Client: My target is the large ribosomal subunit protein bL21 from Saprospira, or possibly one domain of it: MYAIVEIKGQQFKVSEGQEIFVHRLDAKEGDQVTFDKVLLLAKDDTYQVGQPTVEAKVNTTVLEHLKGDKVIVFKKKRRKGYRKKNGHRQSFTKIKIDSIA

My starting binder is a nanobody: QVQLQESGGGLVQAGGSLRLSCAASGRIDSNNAIGWFRQAPGKEREFVATIRWSNSVPYYTDSVKGRFTISRDNAKNTVYLQMNSLKPDDTAVYYCAAENEEGILYTRPEVFDYWGQGTQVTVSS

In silico complex, binder last:
Amino acid sequence: MYAIVEIKGQQFKVSEGQEIFVHRLDAKEGDQVTFDKVLLLAKDDTYQVGQPTVEAKVNTTVLEHLKGDKVIVFKKKRRKGYRKKNGHRQSFTKIKIDSIA
Amino acid sequence: QVQLQESGGGLVQAGGSLRLSCAASGRIDSNNAIGWFRQAPGKEREFVATIRWSNSVPYYTDSVKGRFTISRDNAKNTVYLQMNSLKPDDTAVYYCAAENEEGILYTRPEVFDYWGQGTQVTVSS
């Protein structure tokens, strides 16, 4: 069984027990967070396609928060004045898929 | 803005039932989630249940699963919490709260922007 869920504008194919990285959630490590923008649910031999969403939810546990690598612009897009000391890092949250129902 | 008013609290014997109501007024849209939190004396406010205004898939904290049911009546702008098989440990002030983030049902009280005044539920042994 798997679902396609939209989280902060990105779609993920998820199954129970999977760990994925999503954009930073306003939650603490150990918190439970539920996602209910489910676009597709595949269960047994059937598929439910949302119009726009399926009546399902993805229950998760927040594992950790982290920063991604710095974004570095190379070649023609990279100007010396563009590369600042502070660098931009994307904030992510690692979550575990506990259940899909 | 969203305004919330709880009702239905009271005194009940263990094993009994109560139904709480949360009447919402103001601007409610499909992305609002309405939830219930509770605060027992000397404890922090804790999550109980939440439901999104636009669908009927609720989420519950583990200690109330199978005993509590959250539901909504969009025509009345009201969310209900049906509490069955009540235990003394369920004694608390119950708060209705609202948040608005698409596709995500949070359980942290700090994420919720709007709160009711609370209704007391007391479960005697």

Where does it sit?

Consultant: Its CDR2 and CDR3 loops meet a site that includes the target's Asp31 to Lys37, mostly a strand, along with Lys8, the Leu25 to Lys28 loop and the region around Lys57. Numbering is sequential along each chain, with no antibody scheme. Every complex here is a computer model, so the outcomes are predictions too.

Client: Does p.Thr107Asn reduce the binder's predicted affinity for the target?

Consultant: Yes, predicted affinity falls sharply. Thr107, in CDR3, hydrogen-bonds to the backbone of the target's Gln32, and with asparagine the binder has no reliable placement. Asparagine can form hydrogen bonds too, but its polar atoms sit farther out, perhaps too far for this partner.

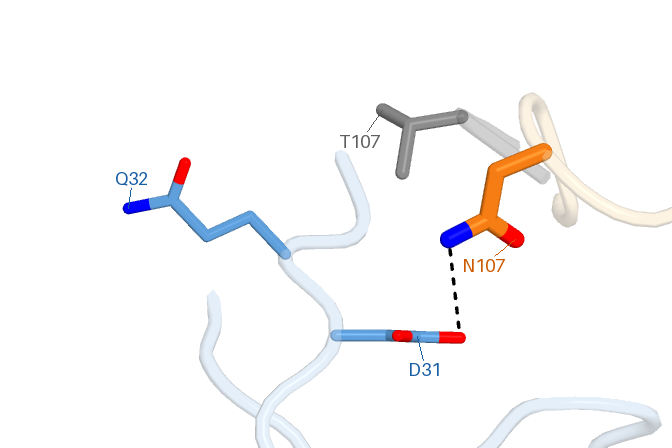
The p.Thr107Asn substitution near target Asp31 and Gln32, with the old side chain gray, the new one orange and target residues blue. In every panel, a dashed line is a polar contact in that particular model; the discussion ignores those that don't recur across predictions.

Client: Relative to the starting design, would p.Arg52Tyr with p.Pro58Tyr be expected to raise or lower binding?

Consultant: Lower it considerably, most likely. In CDR2, Arg52 forms a salt bridge with the target's Asp36, while Pro58 only grazes its Lys57. The variant has no dependable bound model. Losing the charge pair is a plausible cause, though this step cannot separate the substitutions.

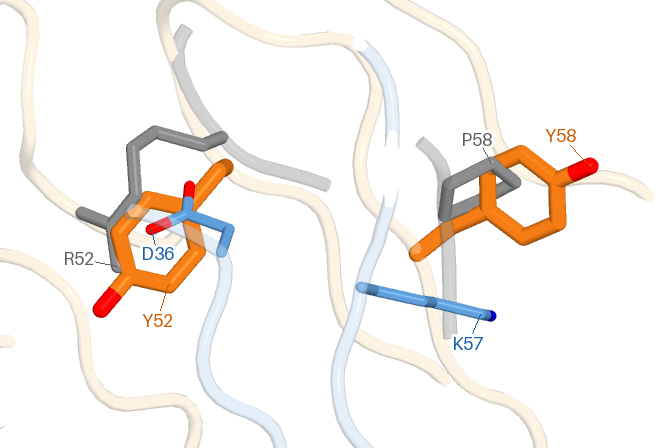
The p.Arg52Tyr and p.Pro58Tyr substitutions with target Asp36 and Lys57.

Client: Is p.Glu102Asp predicted to make the binder stick better?

Consultant: No, predicted binding stays roughly where it was, so Glu102 remains. Either acid at this CDR3 position forms a salt bridge with the target's Lys37, although aspartate also sits near the like-charged target Glu6. Elsewhere, binder Arg108 gains a salt bridge to target Asp31, and binder Tyr59 stops resting against target Gln32.

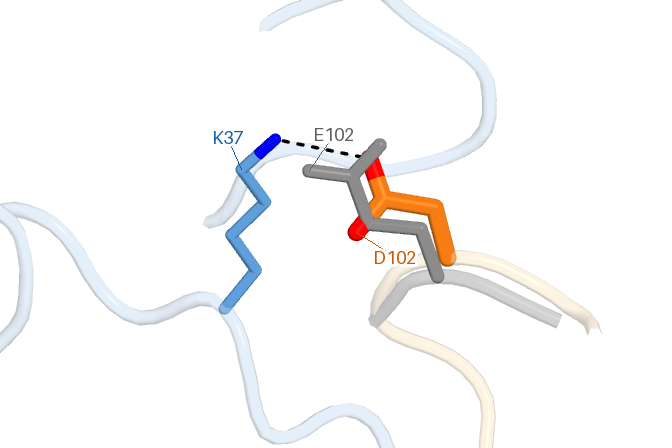
The p.Glu102Asp substitution beside target Lys37.

Client: Does p.Ile104Lys with p.Leu105Tyr weaken modeled binding?

Consultant: Yes, it seems to, by a wide margin. In CDR3, Ile104 nestles against the target's Lys8 and Phe35. Leu105 lies against target Thr34 and Asp36 and shares a backbone hydrogen bond with Thr34. The variant cannot be placed with confidence. Lysine would bring positive charge toward Lys8, and tyrosine may be too bulky.

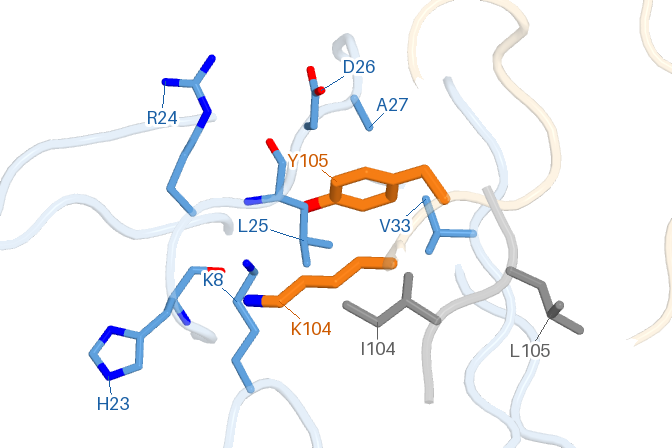
The p.Ile104Lys and p.Leu105Tyr variant laid onto the earlier design's pose, with target residues including Lys8, Leu25 and Val33.

Client: Which way would p.Arg52Ala with p.Ile104Lys be expected to move binding?

Consultant: Far down, most likely, with no trustworthy complex emerging. Alanine cannot replace the salt bridge to target Asp36, and lysine again puts a charge where isoleucine offers target Phe35 a hydrophobic surface. Either could be responsible.

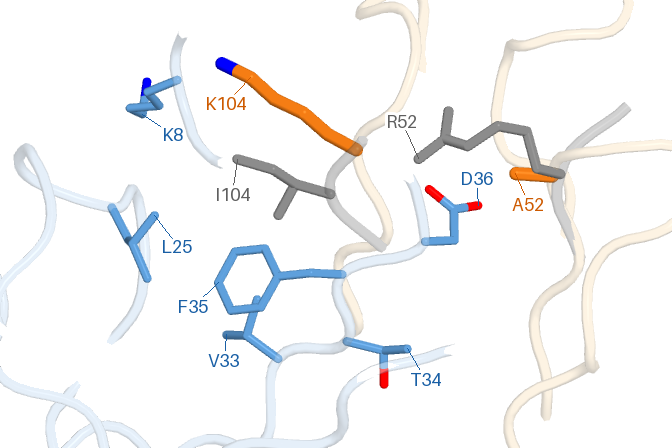
The p.Arg52Ala and p.Ile104Lys variant laid onto the earlier design's pose, with target residues including Lys8, Phe35 and Asp36.

Client: Is the binder expected to hold on better with p.Asn55Thr and p.Pro58Gln?

Consultant: Yes, predicted binding improves greatly, and both carry forward in the best design so far. Both are in CDR2. Asn55 only brushes the target's Asp36, and threonine adds equally faint contact with target Thr53 and Glu55. Gln58 makes a hydrogen bond from its backbone to target Lys57, and binder Val57 settles against Asp36. Proline has no backbone NH and restricts the chain, so replacing it may allow that bond, but neither substitution appears alone.

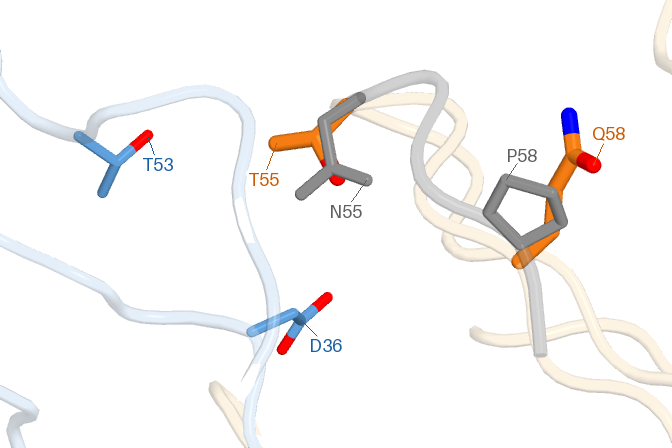
The p.Asn55Thr and p.Pro58Gln substitutions with target Asp36 and Thr53.

Client: Does p.Gly103Val with p.Tyr106Arg reduce predicted affinity?

Consultant: Yes, computed affinity drops steeply, and the binder's position becomes uncertain. In CDR3, Gly103 bonds backbone to backbone with the target's Asp36, while Tyr106 lies against target Asp26 and hydrogen-bonds to its backbone. A branched side chain may obstruct glycine's close approach, though losing the aromatic ring could also matter.

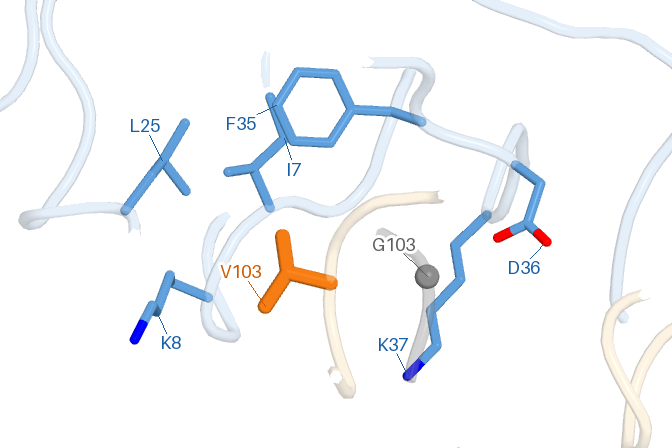
The p.Gly103Val substitution amid target residues including Phe35, Asp36 and Lys37.

Client: Against the best design so far, would p.Val57Ile with p.Arg108Asn be predicted to raise or lower binding?

Consultant: Raise it, most likely, and both are kept. Ile57 touches the target's Asp36 and Lys57 as valine does, with a little more hydrophobic bulk. Asn108 preserves arginine's hydrogen bond to the backbone of target Asp26. It gives up the salt bridge with Asp26 and contact with target Ala27, Lys28 and Asp31, but also removes a positive charge near Lys28. Closer packing or less repulsion might explain the gain.

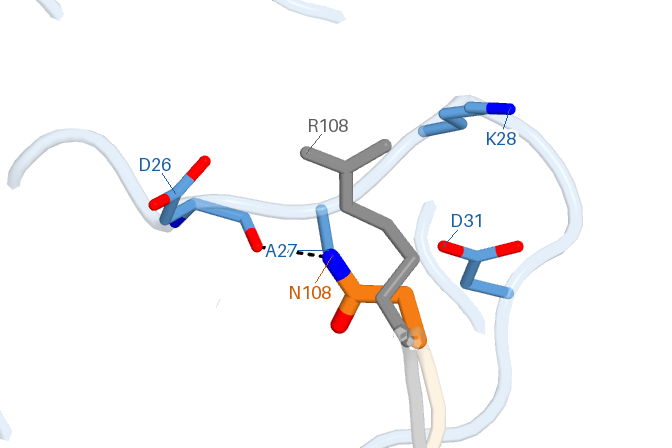
The p.Arg108Asn substitution beside target Asp26, Ala27, Lys28 and Asp31.

Client: Does p.Arg52Asn tighten the binder's predicted grip?

Consultant: No, it is expected to make binding much worse, and no convincing complex forms in the model. This time the substitution stands alone. Asparagine is polar but short and neutral, which suggests that the target's Asp36 needs arginine's charge, its reach or both.

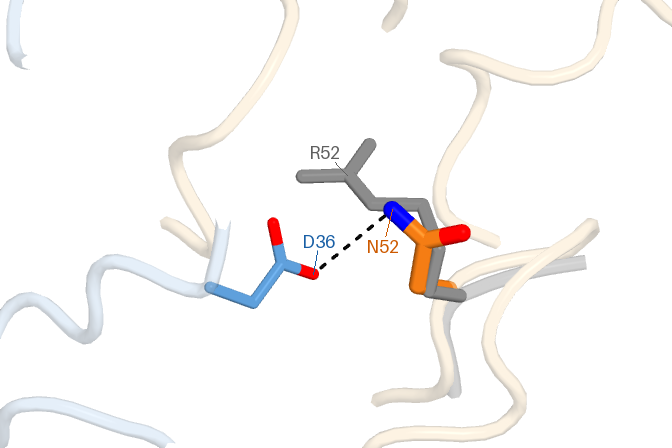
The p.Arg52Asn substitution beside target Asp36.

Client: Is p.Gln58Thr with p.Asn108Arg expected to cost affinity?

Consultant: No, modeled affinity seems steady, and Gln58 and Asn108 stay. Thr58 retains the backbone hydrogen bond to target Lys57. Arg108 keeps the bond to the backbone of target Asp26 and regains the salt bridge, along with the unfavorable proximity to target Lys28. Those effects may cancel, which cautions against crediting the earlier gain to asparagine alone.

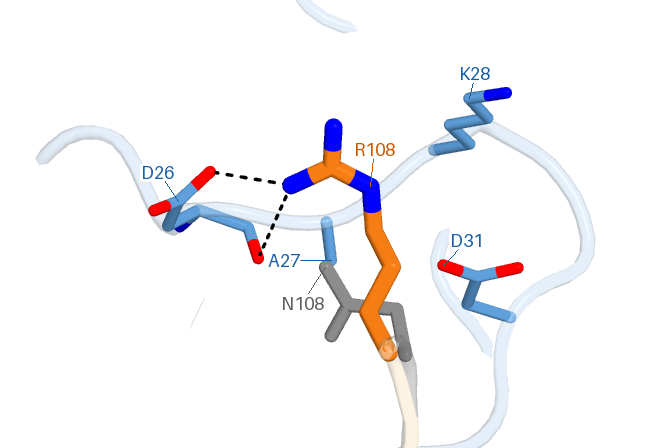
The p.Asn108Arg substitution beside target Asp26, Ala27, Lys28 and Asp31.

Client: Would p.Gly103Ser with p.Glu110Gln be expected to raise or lower binding?

Consultant: Lower it markedly, by the predictions, leaving the pose unresolved. Even a small side chain might disturb Gly103's backbone bond with target Asp36. However, glutamine also removes the charge behind the salt bridge between Glu110, in CDR3, and target Lys28, so the cause is ambiguous.

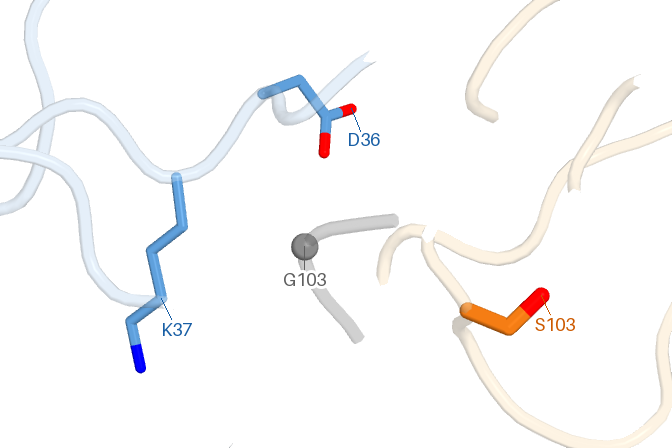
The p.Gly103Ser substitution near target Asp36 and Lys37, with the variant laid onto the earlier design's pose.

Client: Are p.Tyr59Asp and p.Gly103Leu predicted to make it stick better?

Consultant: No, predicted binding is far weaker, without a credible bound arrangement. Tyr59, in CDR2, rests against the target's Gln32 and Asn59, and aspartate trades that broad ring for a small charge. Leucine adds bulk where Gly103 meets the backbone of target Asp36. Crowding there would fit the other glycine replacements.

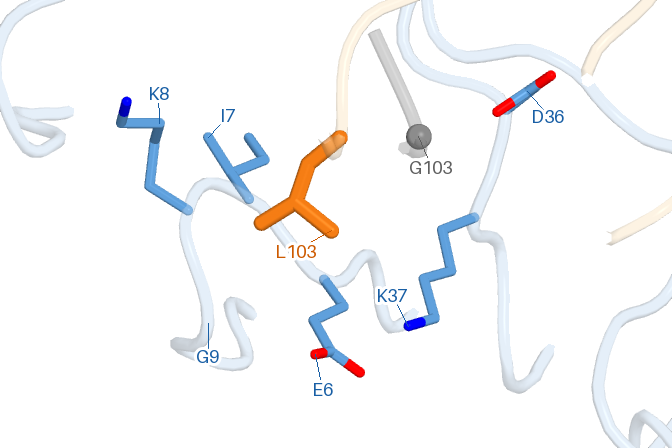
The p.Gly103Leu substitution amid target residues including Lys8, Asp36 and Lys37.

Client: Does p.Arg52Met reduce computed affinity?

Consultant: Yes, expected affinity falls a long way, and the binder finds no clear position. Methionine offers much of arginine's length and flexibility but cannot form a salt bridge with target Asp36. Together with the asparagine result, this points to the charged group as the important feature.

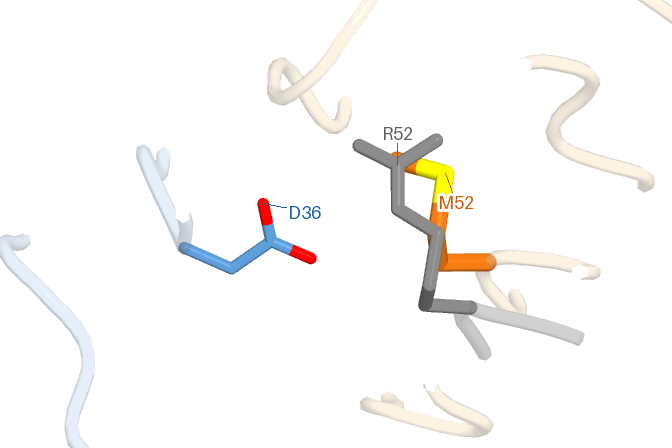
The p.Arg52Met substitution beside target Asp36.

Client: Is binding expected to rise or fall with p.Glu102Trp and p.Leu105Asn?

Consultant: To fall heavily, with no reliable model of the complex. Tryptophan removes the salt bridge to target Lys37, which the tolerated aspartate preserves. Asparagine makes the side chain lying against target Thr34 and Asp36 polar. Both losses look costly, but their shares are unknown.

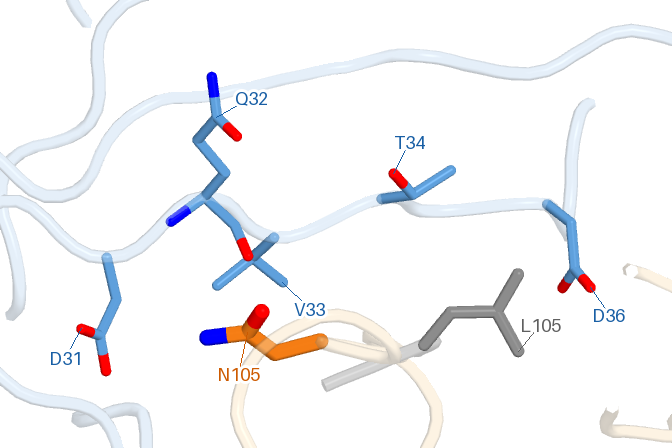
The p.Leu105Asn substitution near target residues including Val33, Thr34 and Asp36.

Client: Is p.Gln58Asp expected to help the binder stick?

Consultant: Yes, it improves predicted binding and joins the best design so far. Aspartate keeps glutamine's backbone hydrogen bond to target Lys57 and adds a salt bridge with that same lysine. Since nothing else is substituted, the gain belongs to Asp58, probably through its complementary charge.

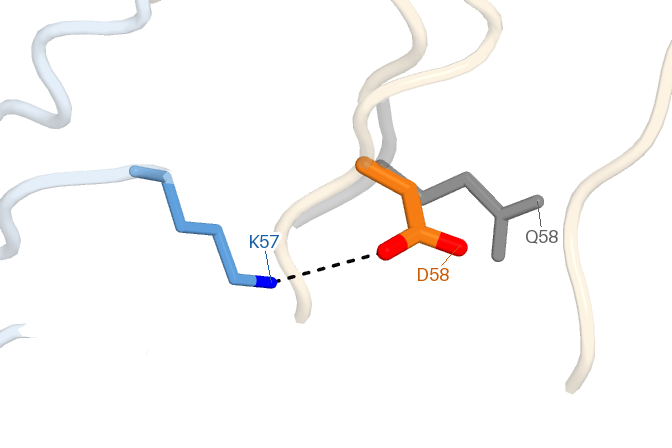
The p.Gln58Asp substitution beside target Lys57.

Client: Does p.Tyr59Asn with p.Thr107Ser lower modeled affinity?

Consultant: No, predicted affinity is about level, and neither is adopted. Tyr59 hydrogen-bonds to target Gln32 and touches target Gln32, Thr34 and Asn59. Its replacement instead touches and bonds to Thr34, while binder Tyr60 gains a backbone hydrogen bond to Gln32, perhaps compensating. Ser107 keeps threonine's bond to the Gln32 backbone, which suggests that a short hydroxyl side chain is what suits this spot.

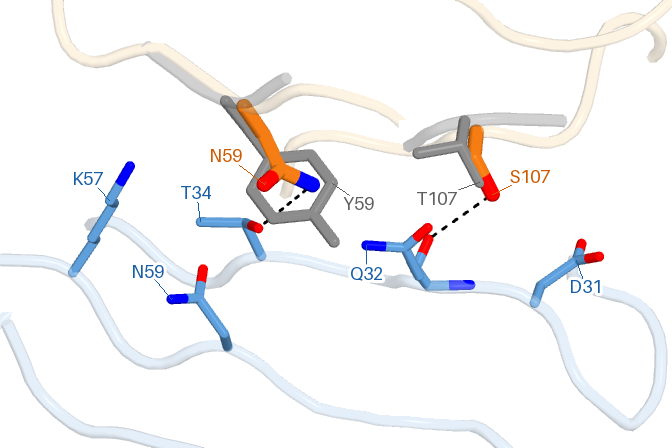
The p.Tyr59Asn and p.Thr107Ser substitutions with target residues including Gln32, Thr34 and Asn59.

Client: Would p.Gly103Leu with p.Tyr106Lys be predicted to strengthen or weaken binding?

Consultant: Weaken it greatly, most likely, and the placement is again doubtful. Leucine may crowd the backbone pairing with target Asp36, while lysine removes the ring lying against target Leu25 and Asp26. Every replacement of Gly103 fares poorly, but always alongside another substitution, so the case for glycine is circumstantial.

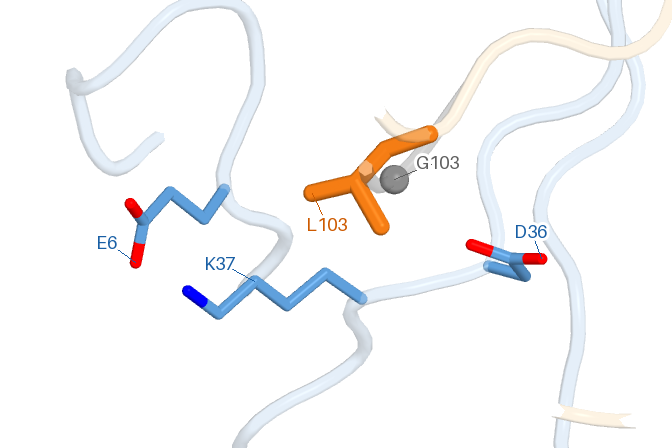
The p.Gly103Leu substitution near target Glu6, Asp36 and Lys37.

Client: Is the binder expected to stick better with p.Glu102Gly and p.Thr107Leu?

Consultant: No, computed binding is much worse, with no settled pose. Glycine abandons the salt bridge to target Lys37 and may loosen CDR3. Leucine has no hydroxyl for the backbone of target Gln32. Either loss could account for the result.

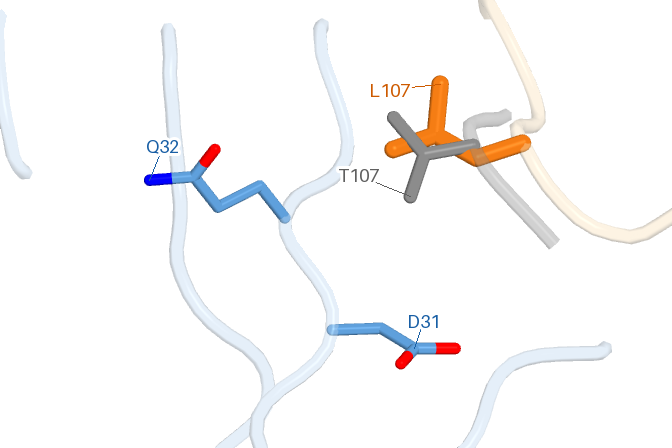
The p.Thr107Leu substitution near target Asp31 and Gln32.

Client: Which design comes out best overall?

Consultant: The one carrying p.Asn55Thr, p.Val57Ile, p.Pro58Asp and p.Arg108Asn. It has a confidently modeled interface and is predicted to bind far better than the starting design. Its sequence is: QVQLQESGGGLVQAGGSLRLSCAASGRIDSNNAIGWFRQAPGKEREFVATIRWSTSIDYYTDSVKGRFTISRDNAKNTVYLQMNSLKPDDTAVYYCAAENEEGILYTNPEVFDYWGQGTQVTVSS

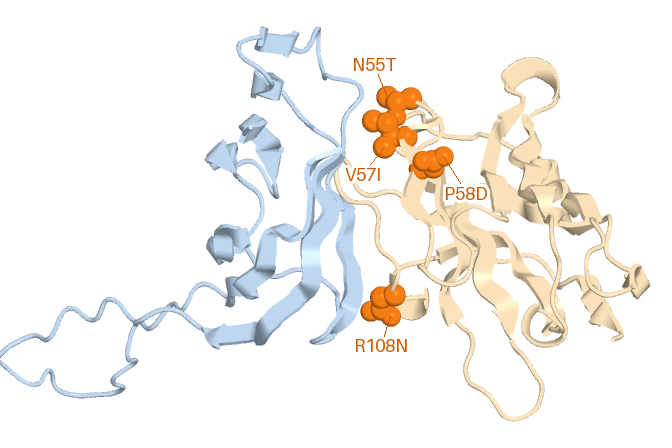
The whole final complex, with the target pale blue, the binder pale orange and side chains that differ from the start as orange spheres.

Client: So what does this target want from a binder?

Consultant: The predictions favor a CDR3 that follows the target's strand through hydrogen bonds to its backbone, from Gly103 to target Asp36, Leu105 to target Thr34 and a small hydroxyl at binder position 107 to target Gln32. Hydrophobic side chains at 104 and 105 and a ring at 106 also look worth keeping, though that evidence comes from paired substitutions.

Around this core, they favor matched charges. The clearest cases are Arg52 against target Asp36 and Asp58 against target Lys57. An acid at binder position 102 suits target Lys37, and the binder's Glu101 and Glu110 pair with target Lys8 and Lys28. Binder positions 59 and 108 appear more forgiving, and Thr55 and Ile57 belong to improved designs without individual credit.

The predictions argue against neutral residues at binder position 52 and anything longer than threonine at 107. More tentatively, they discourage any side chain at 103, lysine at 104, loss of the acid at 102 and a return to proline at 58.